Researcher: The target is a cupin type-2 domain-containing protein from Actinoplanes, and the binder is a nanobody.

Target sequence: MFAATPGGGSRPFPASGPAPVVALSFTTVPGMGIFSFDVSVGRPVDAYGSVGLTAQKLVRGAAVEVTVLHVAAGGEIGRHPATADQLFLVTAGRGAVRTGDDDWEPIGAGQAILWRAGVDHATRAEAGITAVVVEMEDMPAQAR

Starting nanobody: EVQLVESGGGLVQAGGSLRLSCVASGIDIGDRIMAWYRQPPGNERDWVATILARISKYADSVKGRFTVSRDNAKNTLYLQMNSLEPEDTATYYCWDNWHRIWGQGTLVTVSS

Predicted complex (target, then binder):
Amino acid sequence: MFAATPGGGSRPFPASGPAPVVALSFTTVPGMGIFSFDVSVGRPVDAYGSVGLTAQKLVRGAAVEVTVLHVAAGGEIGRHPATADQLFLVTAGRGAVRTGDDDWEPIGAGQAILWRAGVDHATRAEAGITAVVVEMEDMPAQAR
Amino acid sequence: EVQLVESGGGLVQAGGSLRLSCVASGIDIGDRIMAWYRQPPGNERDWVATILARISKYADSVKGRFTVSRDNAKNTLYLQMNSLEPEDTATYYCWDNWHRIWGQGTLVTVSS
């Protein structure tokens, strides 16, 4: 989730602890044709105490939203609950993710993790992370 | 300018019901991902419910008691809260997932 970074305590509320920050509005989705999604196109996000996080909205559909995230080396996405079932697909770099109160686990390019709505999660980058995030209404459980 | 304004909070006795509203302006909520969160006094924000195009999802603590819905003609998101318990006391916030914004919140107090 790309949390709102609200203006402080008298407006949309901040994550635990920090001074209020105004939520960034991500109003533009690329149209048609080839488009860039590198870090230079995204917008910085510091919600939930995130450091070195840049986000770009890619797709908005009736049942799906797709965003690309860039987390700079040594940066992080702070702990927060998923608003919807979320697939976090790492396309470049490496780091670690944490689900709920579980141990941190490594993640890198070519790997992904699914978080169900309501599940707390966090990400930290070692060499940086580029990830495509897909939020959607149905993520079927894997059969055993 | 995108704004969400929550209303409908208040004091209610345990076992009672309330319906919260979230009126959106500057955006069309349509069939997009929207959510309700709540912040109990002295605690962090908790996810309550999410409404998507065809389905809704709920935190275990409210499942069966709360229902999220929307009225696109009024550009309004609702949270129907039934069988309220003192543990439901919190400030309730509407969330627009795409724009990453909250409303100002509406306080719900459930007395025993």
């Amino acid at each position: 989730m790309f949390a709102a970074t609200p203006g402080g305590g008298s407006r949309p509320f901040p994550a635990s602890g920090p001074a209020p920050v105004v939520a960034l509005s991500f109003t533009t989705v690329p149209g048609m044709g080839i488009f860039s999604f590198d870090v230079s196109v995204g917008r910085p996000v510091d919600a939930y105490g995130s450091v070195g996080l840049t986000a770009q909205k890619l797709v908005r559909g009736a049942a799906v939203e797709v965003t690309v995230l860039h987390v700079a080396a040594g940066g992080e996405i702070g702990r927060h609950p998923a608003t919807a079932d979320q697939l976090f697909l790492v396309t470049a770099g490496r780091g670690a993710v944490r689900t709920g109160d579980d141990d941190w686990e490594p993640i890198g390019a070519g790997q992904a993790i699914l978080w169900r709505a309501g599940v707390d999660h966090a990400t930290r980058a070692e060499a940086g992370i580029t990830a495509v995030v897909v939020e959607m209404e149905d993520m079927p459980a894997q059969a055993r | 300018e995108v704004q969400l304004v929550e209303s409908g909070g208040g004091l209610v006795q345990a076992g009672g019901s309330l319906r919260l509203s979230c009126v959106a302006s500057g955006i069309d909520i349509g069939d997009r991902i929207m959510a309700w969160y709540r912040q109990p006094p002295g605690n962090e924000r908790d996810w309550v419910a999410t409404i998507l195009a065809r389905i809704s999802k709920y935190a275990d603590s409210v499942k069966g008691r709360f229902t999220v819905s929307r009225d696109n003609a009024k550009n309004t998101l609702y949270l129907q809260m039934n069988s309220l318990e003192p543990e439901d006391t919190a400030t309730y916030y509407c969330w627009d997932n795409w724009h990453r914004i909250w409303g100002q919140g509406t306080l719900v107090t459930v007395s025993s």

Where do they meet?

Modeller: The site spans target strands and loops. It includes a stretch from Lys57 to Glu65 containing Arg60, a patch from Thr83 to Asp85, and the acidic Glu135, Glu137 and Asp138. Numbering runs sequentially along each chain, without an antibody scheme. All structures and binding effects here are computed rather than measured, and may be mistaken.

Researcher: The first candidate is R32Q+I55Y+N97H. In the binder, CDR1's Arg32 lies against the target's like-charged Arg60, CDR2's Ile55 touches Glu137, and CDR3's Asn97 hydrogen-bonds to Glu65 and Glu135. What happens?

Modeller: Predicted binding is far weaker than for the starting design, and no reliable pose emerges. Losing the asparagine's hydrogen bonds may matter, but the edits cannot be separated.

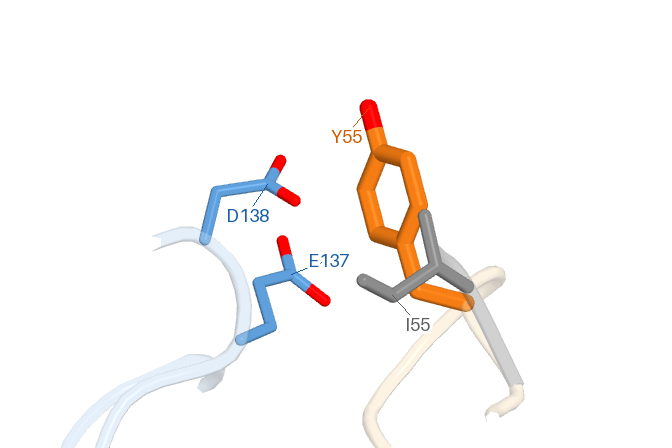
I55Y overlaid on the earlier pose near target Glu137 and Asp138, with the old side chain gray, the new one orange and target residues blue. Each close-up shows one of several predicted models, with close polar atoms joined by dashes; the text follows the consensus of the predictions, so the two can differ.

Researcher: What about K57G? The binder's Lys57, in CDR2, forms a salt bridge with target Asp85 and rests on Ala117.

Modeller: It is strongly disfavored by the calculation, leaving the binder's placement uncertain. Glycine has neither charge nor reach, so the lost salt bridge is a likely cause.

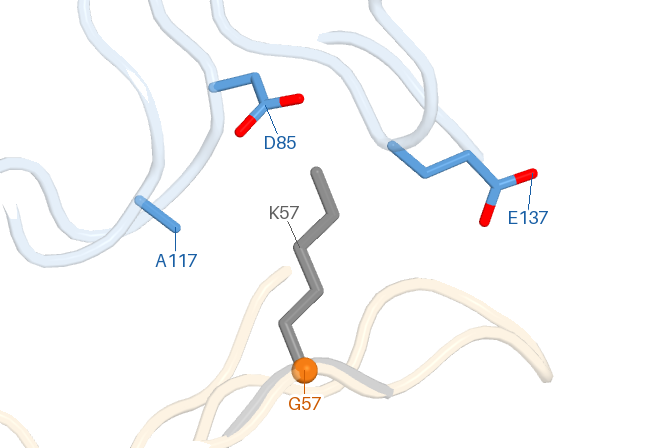
K57G on the earlier pose, with target Asp85, Ala117 and Glu137.

Researcher: I33H+K57Q+W98E changes that lysine too. It also replaces CDR1's Ile33, which touches target Glu65, Ala84 and Glu135, and CDR3's Trp98, which lies across target Lys57, Val59, Arg60 and Glu65.

Modeller: This candidate is far inferior by the score. It has no dependable pose, though making hydrophobic contacts polar while removing a salt bridge is plausibly costly.

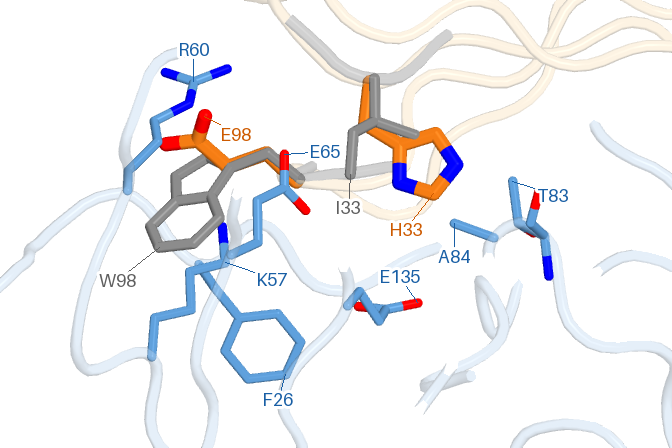
W98E and I33H on the earlier pose, with target Lys57, Arg60, Glu65 and Glu135.

Researcher: And K57R+W98G+R100V? Besides the same lysine and tryptophan, it alters CDR3's Arg100, which pairs with target Glu135 and hydrogen-bonds to the Phe2 backbone.

Modeller: The predicted effect is strongly negative, with no settled arrangement. Arginine preserves the charge at binder position 57, so the CDR3 losses may be responsible, but arginine itself could fit poorly.

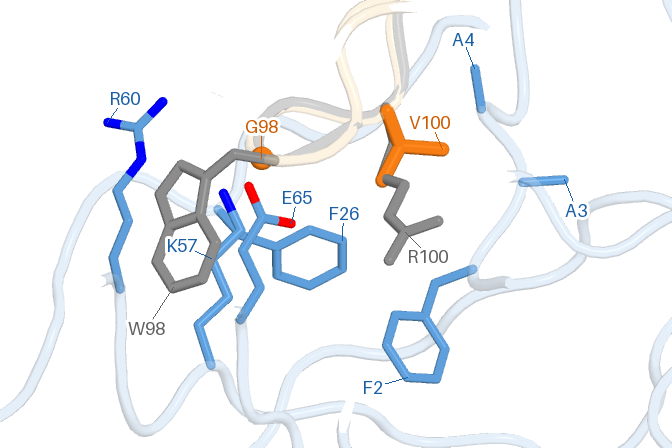
R100V and W98G on the earlier pose, with target Phe2, Lys57, Arg60 and Glu65.

Researcher: How does D31E+L52Y+W95F fare? CDR1's Asp31 touches target Ala62, CDR2's Leu52 touches Glu137, and CDR3's Trp95 meets Met1 and Ala4.

Modeller: Predicted binding is much weaker, and the new contacts are unclear. The larger side chains at 31 and 52 might crowd the target's loops.

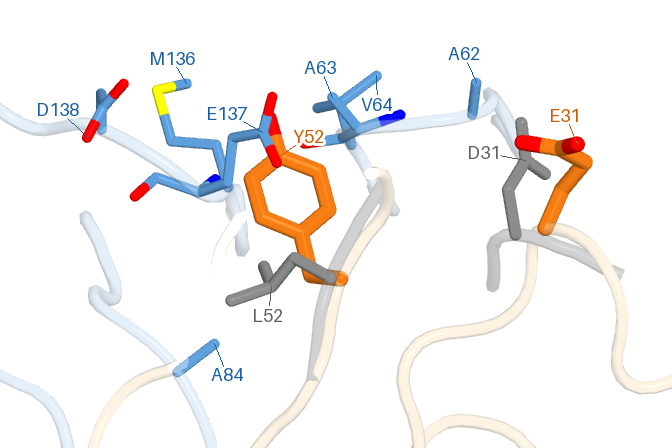
L52Y and D31E on the earlier pose, with target Ala62, Ala63 and Glu137.

Researcher: W98F alone keeps an aromatic ring where the tryptophan covers target Val59 and its neighbors. What follows?

Modeller: The modelled interface deteriorates sharply, and no pose can be trusted. This suggests that the surface needs tryptophan's broader ring system.

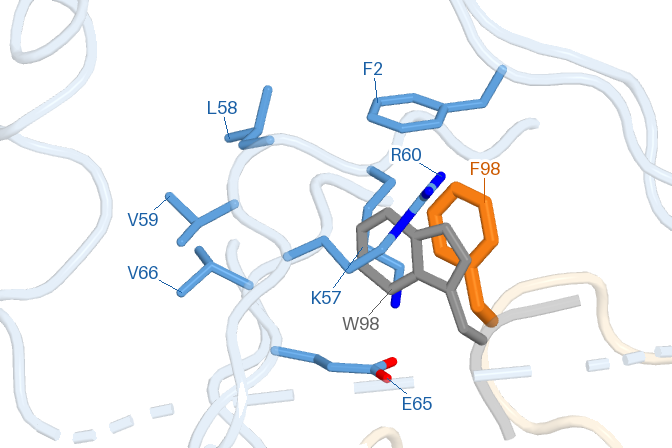
W98F beside target Lys57, Val59, Arg60 and Glu65.

Researcher: What does I33M do, where the isoleucine sits among target Glu65, Ala84 and Glu135?

Modeller: It is inferior by the score, without a clear binding geometry. Methionine is also hydrophobic, but its flexible, unbranched chain may fill this space less well.

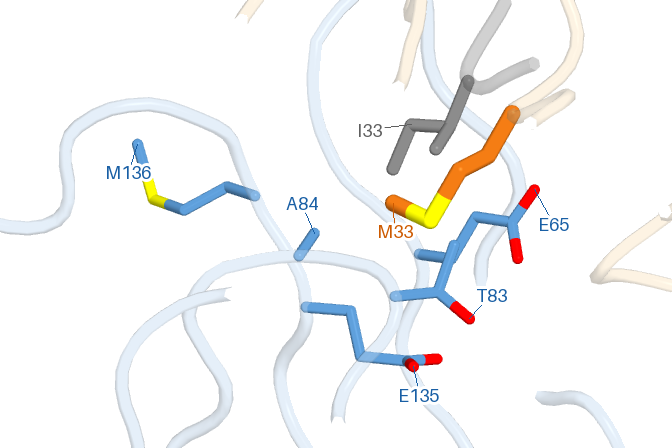
I33M among target Glu65, Ala84 and Glu135.

Researcher: Take R54S+I55L+I101Y. CDR2's Arg54 forms salt bridges with target Glu137 and Asp138, Ile55 leans on that glutamate, and CDR3's Ile101 has no lasting contact.

Modeller: The calculation heavily disfavors it and cannot place it reliably. Removing a positive charge beside the acidic loop could contribute. The starting design remains the best design so far.

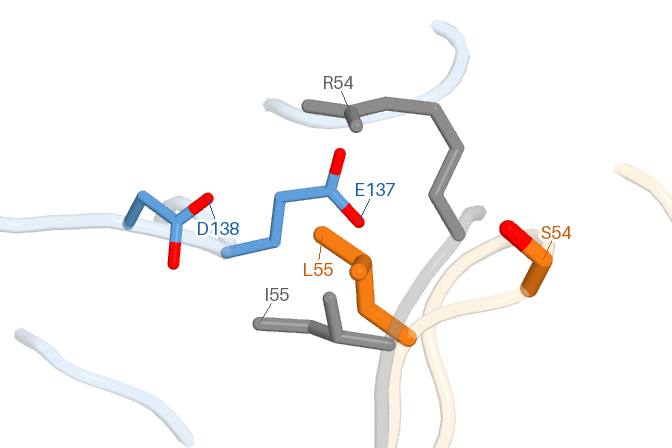
I55L and R54S on the earlier pose, with target Glu137 and Asp138.

Researcher: What about R32K+H99N+I101Q? Binder Arg32 adjoins target Arg60, CDR3's His99 grazes target Lys57 and Arg60, and Ile101 has no steady partner.

Modeller: Predicted binding is stronger, making this the best design so far. Asn99 hydrogen-bonds to target Lys57 and touches Ala15, Lys32 stays against Arg60, and Gln101 brushes Thr5. The pose shifts, and target Ala63 gains a backbone hydrogen bond with binder Asp31 and contact with Ile33 and Leu52. The new hydrogen bonds may help, though no single edit can take the credit.

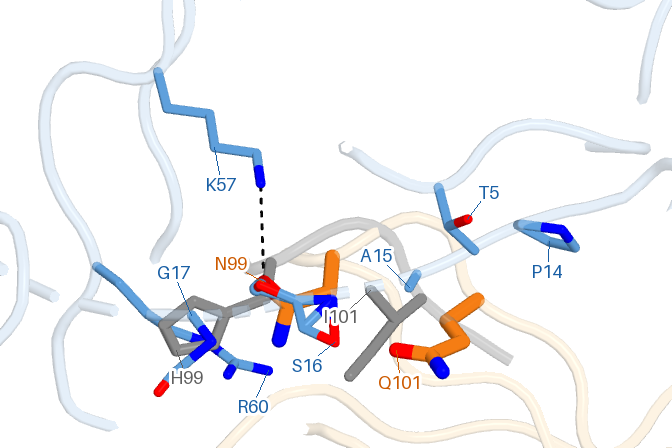
H99N and I101Q with target Thr5, Ala15, Lys57 and Arg60.

Researcher: With those edits retained, consider M34Q+L52G+W95F. CDR1's Met34 skims target Arg60, Leu52 rests against Ala63 and Glu137, and Trp95 now only grazes Thr83.

Modeller: The modelled interface improves greatly, and all three edits carry forward. The new side chains touch those partners only lightly, with Phe95 also brushing target Tyr48. The pose moves again: binder Ile55 gains a backbone hydrogen bond to Glu137 and contact with Asp138, Ile33 trades Glu135 for Met136, and Arg54 loses its packing against Glu137. Glycine may let CDR2 settle against the acidic loop, but its effect is not isolated. W95F also appeared in a disfavored combination, so its role is unclear.

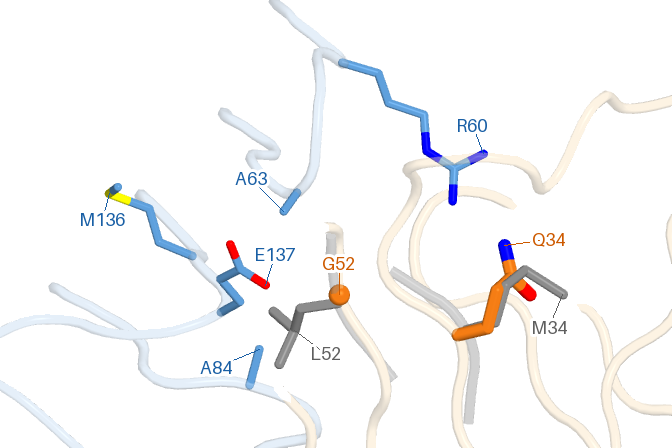
L52G and M34Q with target Arg60, Ala63 and Glu137.

Researcher: Binder Gly52 hardly reaches target Ala63 and Glu137. How does G52D compare?

Modeller: It is far inferior by the score to the best design so far, with no credible pose. Aspartate adds bulk and a negative charge near Glu137, and either could interfere.

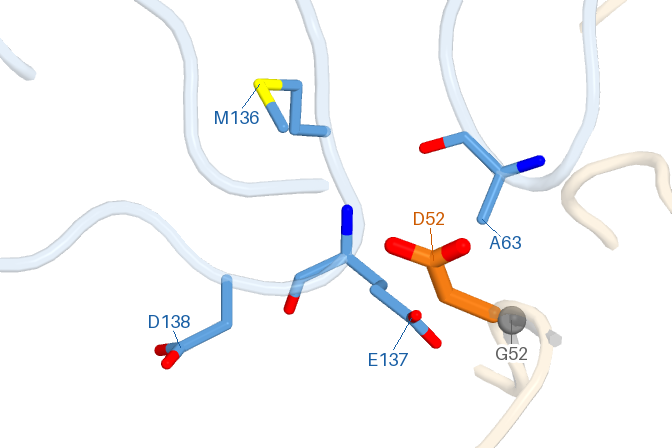
G52D on the earlier pose, with target Ala63, Glu137 and Asp138.

Researcher: And G52V, an uncharged replacement for the same glycine?

Modeller: Predicted binding is again much weaker, and the placement is unresolved. Charge cannot explain both results, so limited room or a backbone shape that needs glycine seems likelier.

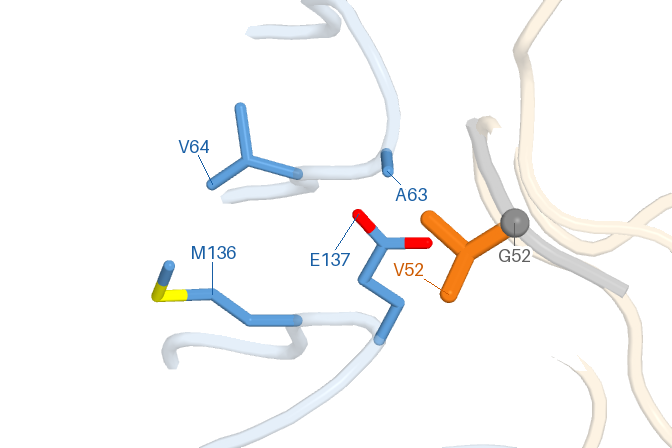
G52V on the earlier pose, with target Ala63, Met136 and Glu137.

Researcher: Next is K32T+A53L+R54F. Binder Lys32 contacts target Arg60 and Gly61. In CDR2, the Ala53 and Arg54 backbones hydrogen-bond to Glu137, which also pairs with the arginine's charge.

Modeller: The predicted effect is large and negative. No convincing pose remains, but bulky hydrophobic groups may disturb the loop that holds Glu137.

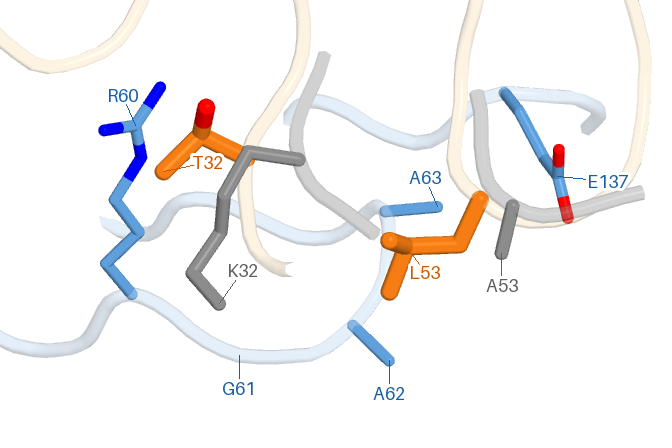
K32T and A53L on the earlier pose, with target Arg60, Gly61 and Glu137.

Researcher: What of K32H+I33R+Q34M? Binder Lys32 and, faintly, Gln34 touch target Arg60. Ile33 bonds to it through the backbone and nestles among Ala63, Glu65, Ala84 and Met136.

Modeller: This is strongly disfavored by the calculation, and its contacts are uncertain. Despite the nearby acids, arginine may be too long for position 33, although the other edits could matter too.

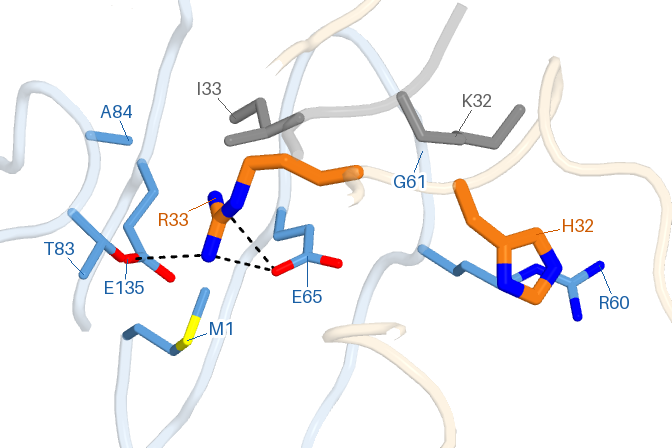
I33R and K32H with target Arg60, Gly61, Glu65 and Ala84.

Researcher: How about D31V? The aspartate touches target Ala62, and its backbone hydrogen-bonds to that of Ala63.

Modeller: The modelled interface deteriorates greatly. Valine scarcely reaches Ala62, and in the shifted pose binder Lys32 loses Arg60, while Ile33 gains Glu137 but loses Ala63 and Glu65. Aspartate probably helps position CDR1 as a whole.

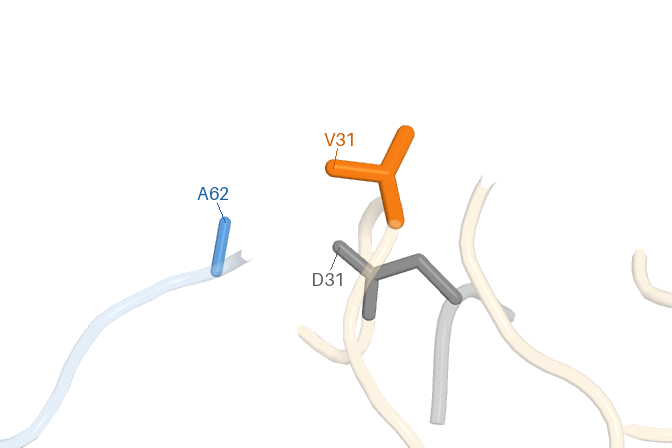
D31V beside target Ala62.

Researcher: And I33L? The isoleucine contacts target Ala63, Glu65, Ala84 and Met136, with its backbone bonded to Arg60.

Modeller: It is superior by the score and becomes the best design so far. Leucine keeps that bond and the Ala63, Glu65 and Ala84 contacts, exchanging Met136 for Glu135 and Glu137. Binder Arg100 also gains contact with target Val45. Since methionine was disfavored, albeit in the starting design, shape seems to matter beyond hydrophobicity.

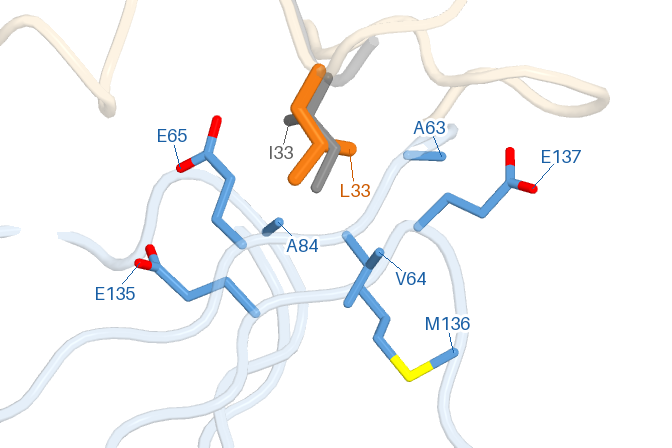
I33L among target Ala63, Glu65, Ala84, Glu135 and Glu137.

Researcher: From there, what does I55H+D96E+N97L do? Binder Ile55 lies on target Glu137 and Asp138, CDR3's Asp96 forms a salt bridge with Arg60, and Asn97 hydrogen-bonds to Glu65 and Glu135.

Modeller: Predicted binding is far weaker. His55 adds a hydrogen bond to Asp138, but Glu96 has no stable partner, and Leu97 rests on Thr83 and Glu135 without hydrogen bonding. The pose shifts, costing CDR1 contacts at Asp31 and Lys32 while adding some in CDR3. The lost polar interactions probably outweigh the gains.

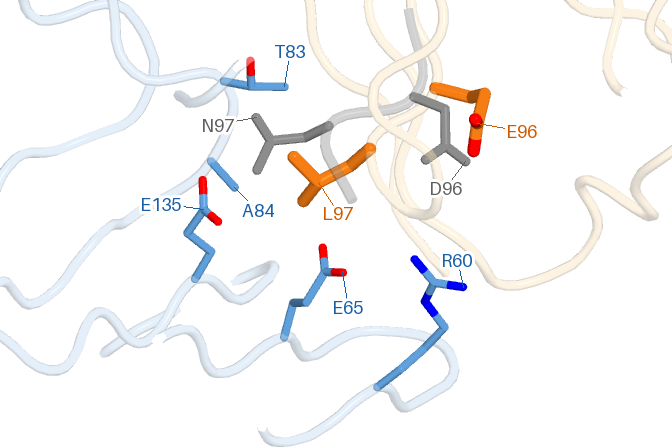
N97L and D96E with target Arg60, Glu65, Thr83 and Glu135.

Researcher: Which design is best overall?

Modeller: It carries R32K+I33L+M34Q+L52G+W95F+H99N+I101Q, with a confidently modelled interface and much stronger predicted binding than the start.

Final sequence: EVQLVESGGGLVQAGGSLRLSCVASGIDIGDKLQAWYRQPPGNERDWVATIGARISKYADSVKGRFTVSRDNAKNTLYLQMNSLEPEDTATYYCFDNWNRQWGQGTLVTVSS

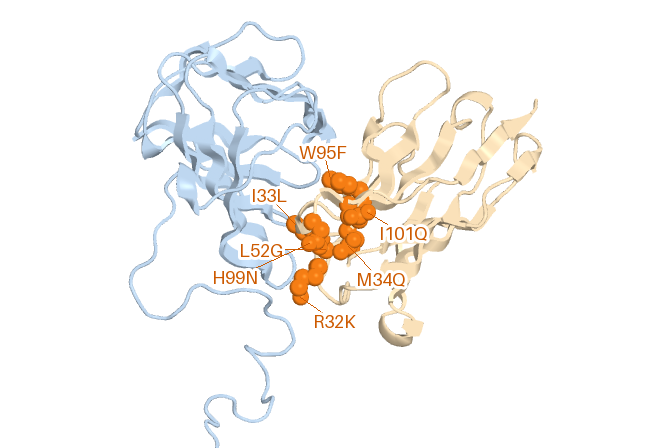
The final complex, with the target pale blue, the binder pale orange and side chains that differ from the start as orange spheres.

Researcher: What does this target want from a binder?

Modeller: In CDR1, the predictions favor aspartate at 31 and a branched hydrophobic residue, preferably leucine, at 33. In CDR2, they favor glycine at 52, backbone hydrogen bonds from 53 through 55 to target Glu137, and lysine at 57 to pair with target Asp85 and Asp138. In CDR3, they favor tryptophan at 98 flanked by short polar residues: Asp96 facing target Arg60, Asn97 facing Glu65 and Glu135, and Asn99 facing Lys57. Support for those flanking residues comes only from contacts and combined edits. Binder Tyr37 and Thr50 bond to target Thr83, and Trp47 covers Pro81, Ala117 and Gly118, but these positions are untested.

The clearest things to avoid, by these predictions, are valine at 31, methionine at 33, adding a side chain at 52, removing the one at 57, and shrinking the ring at 98.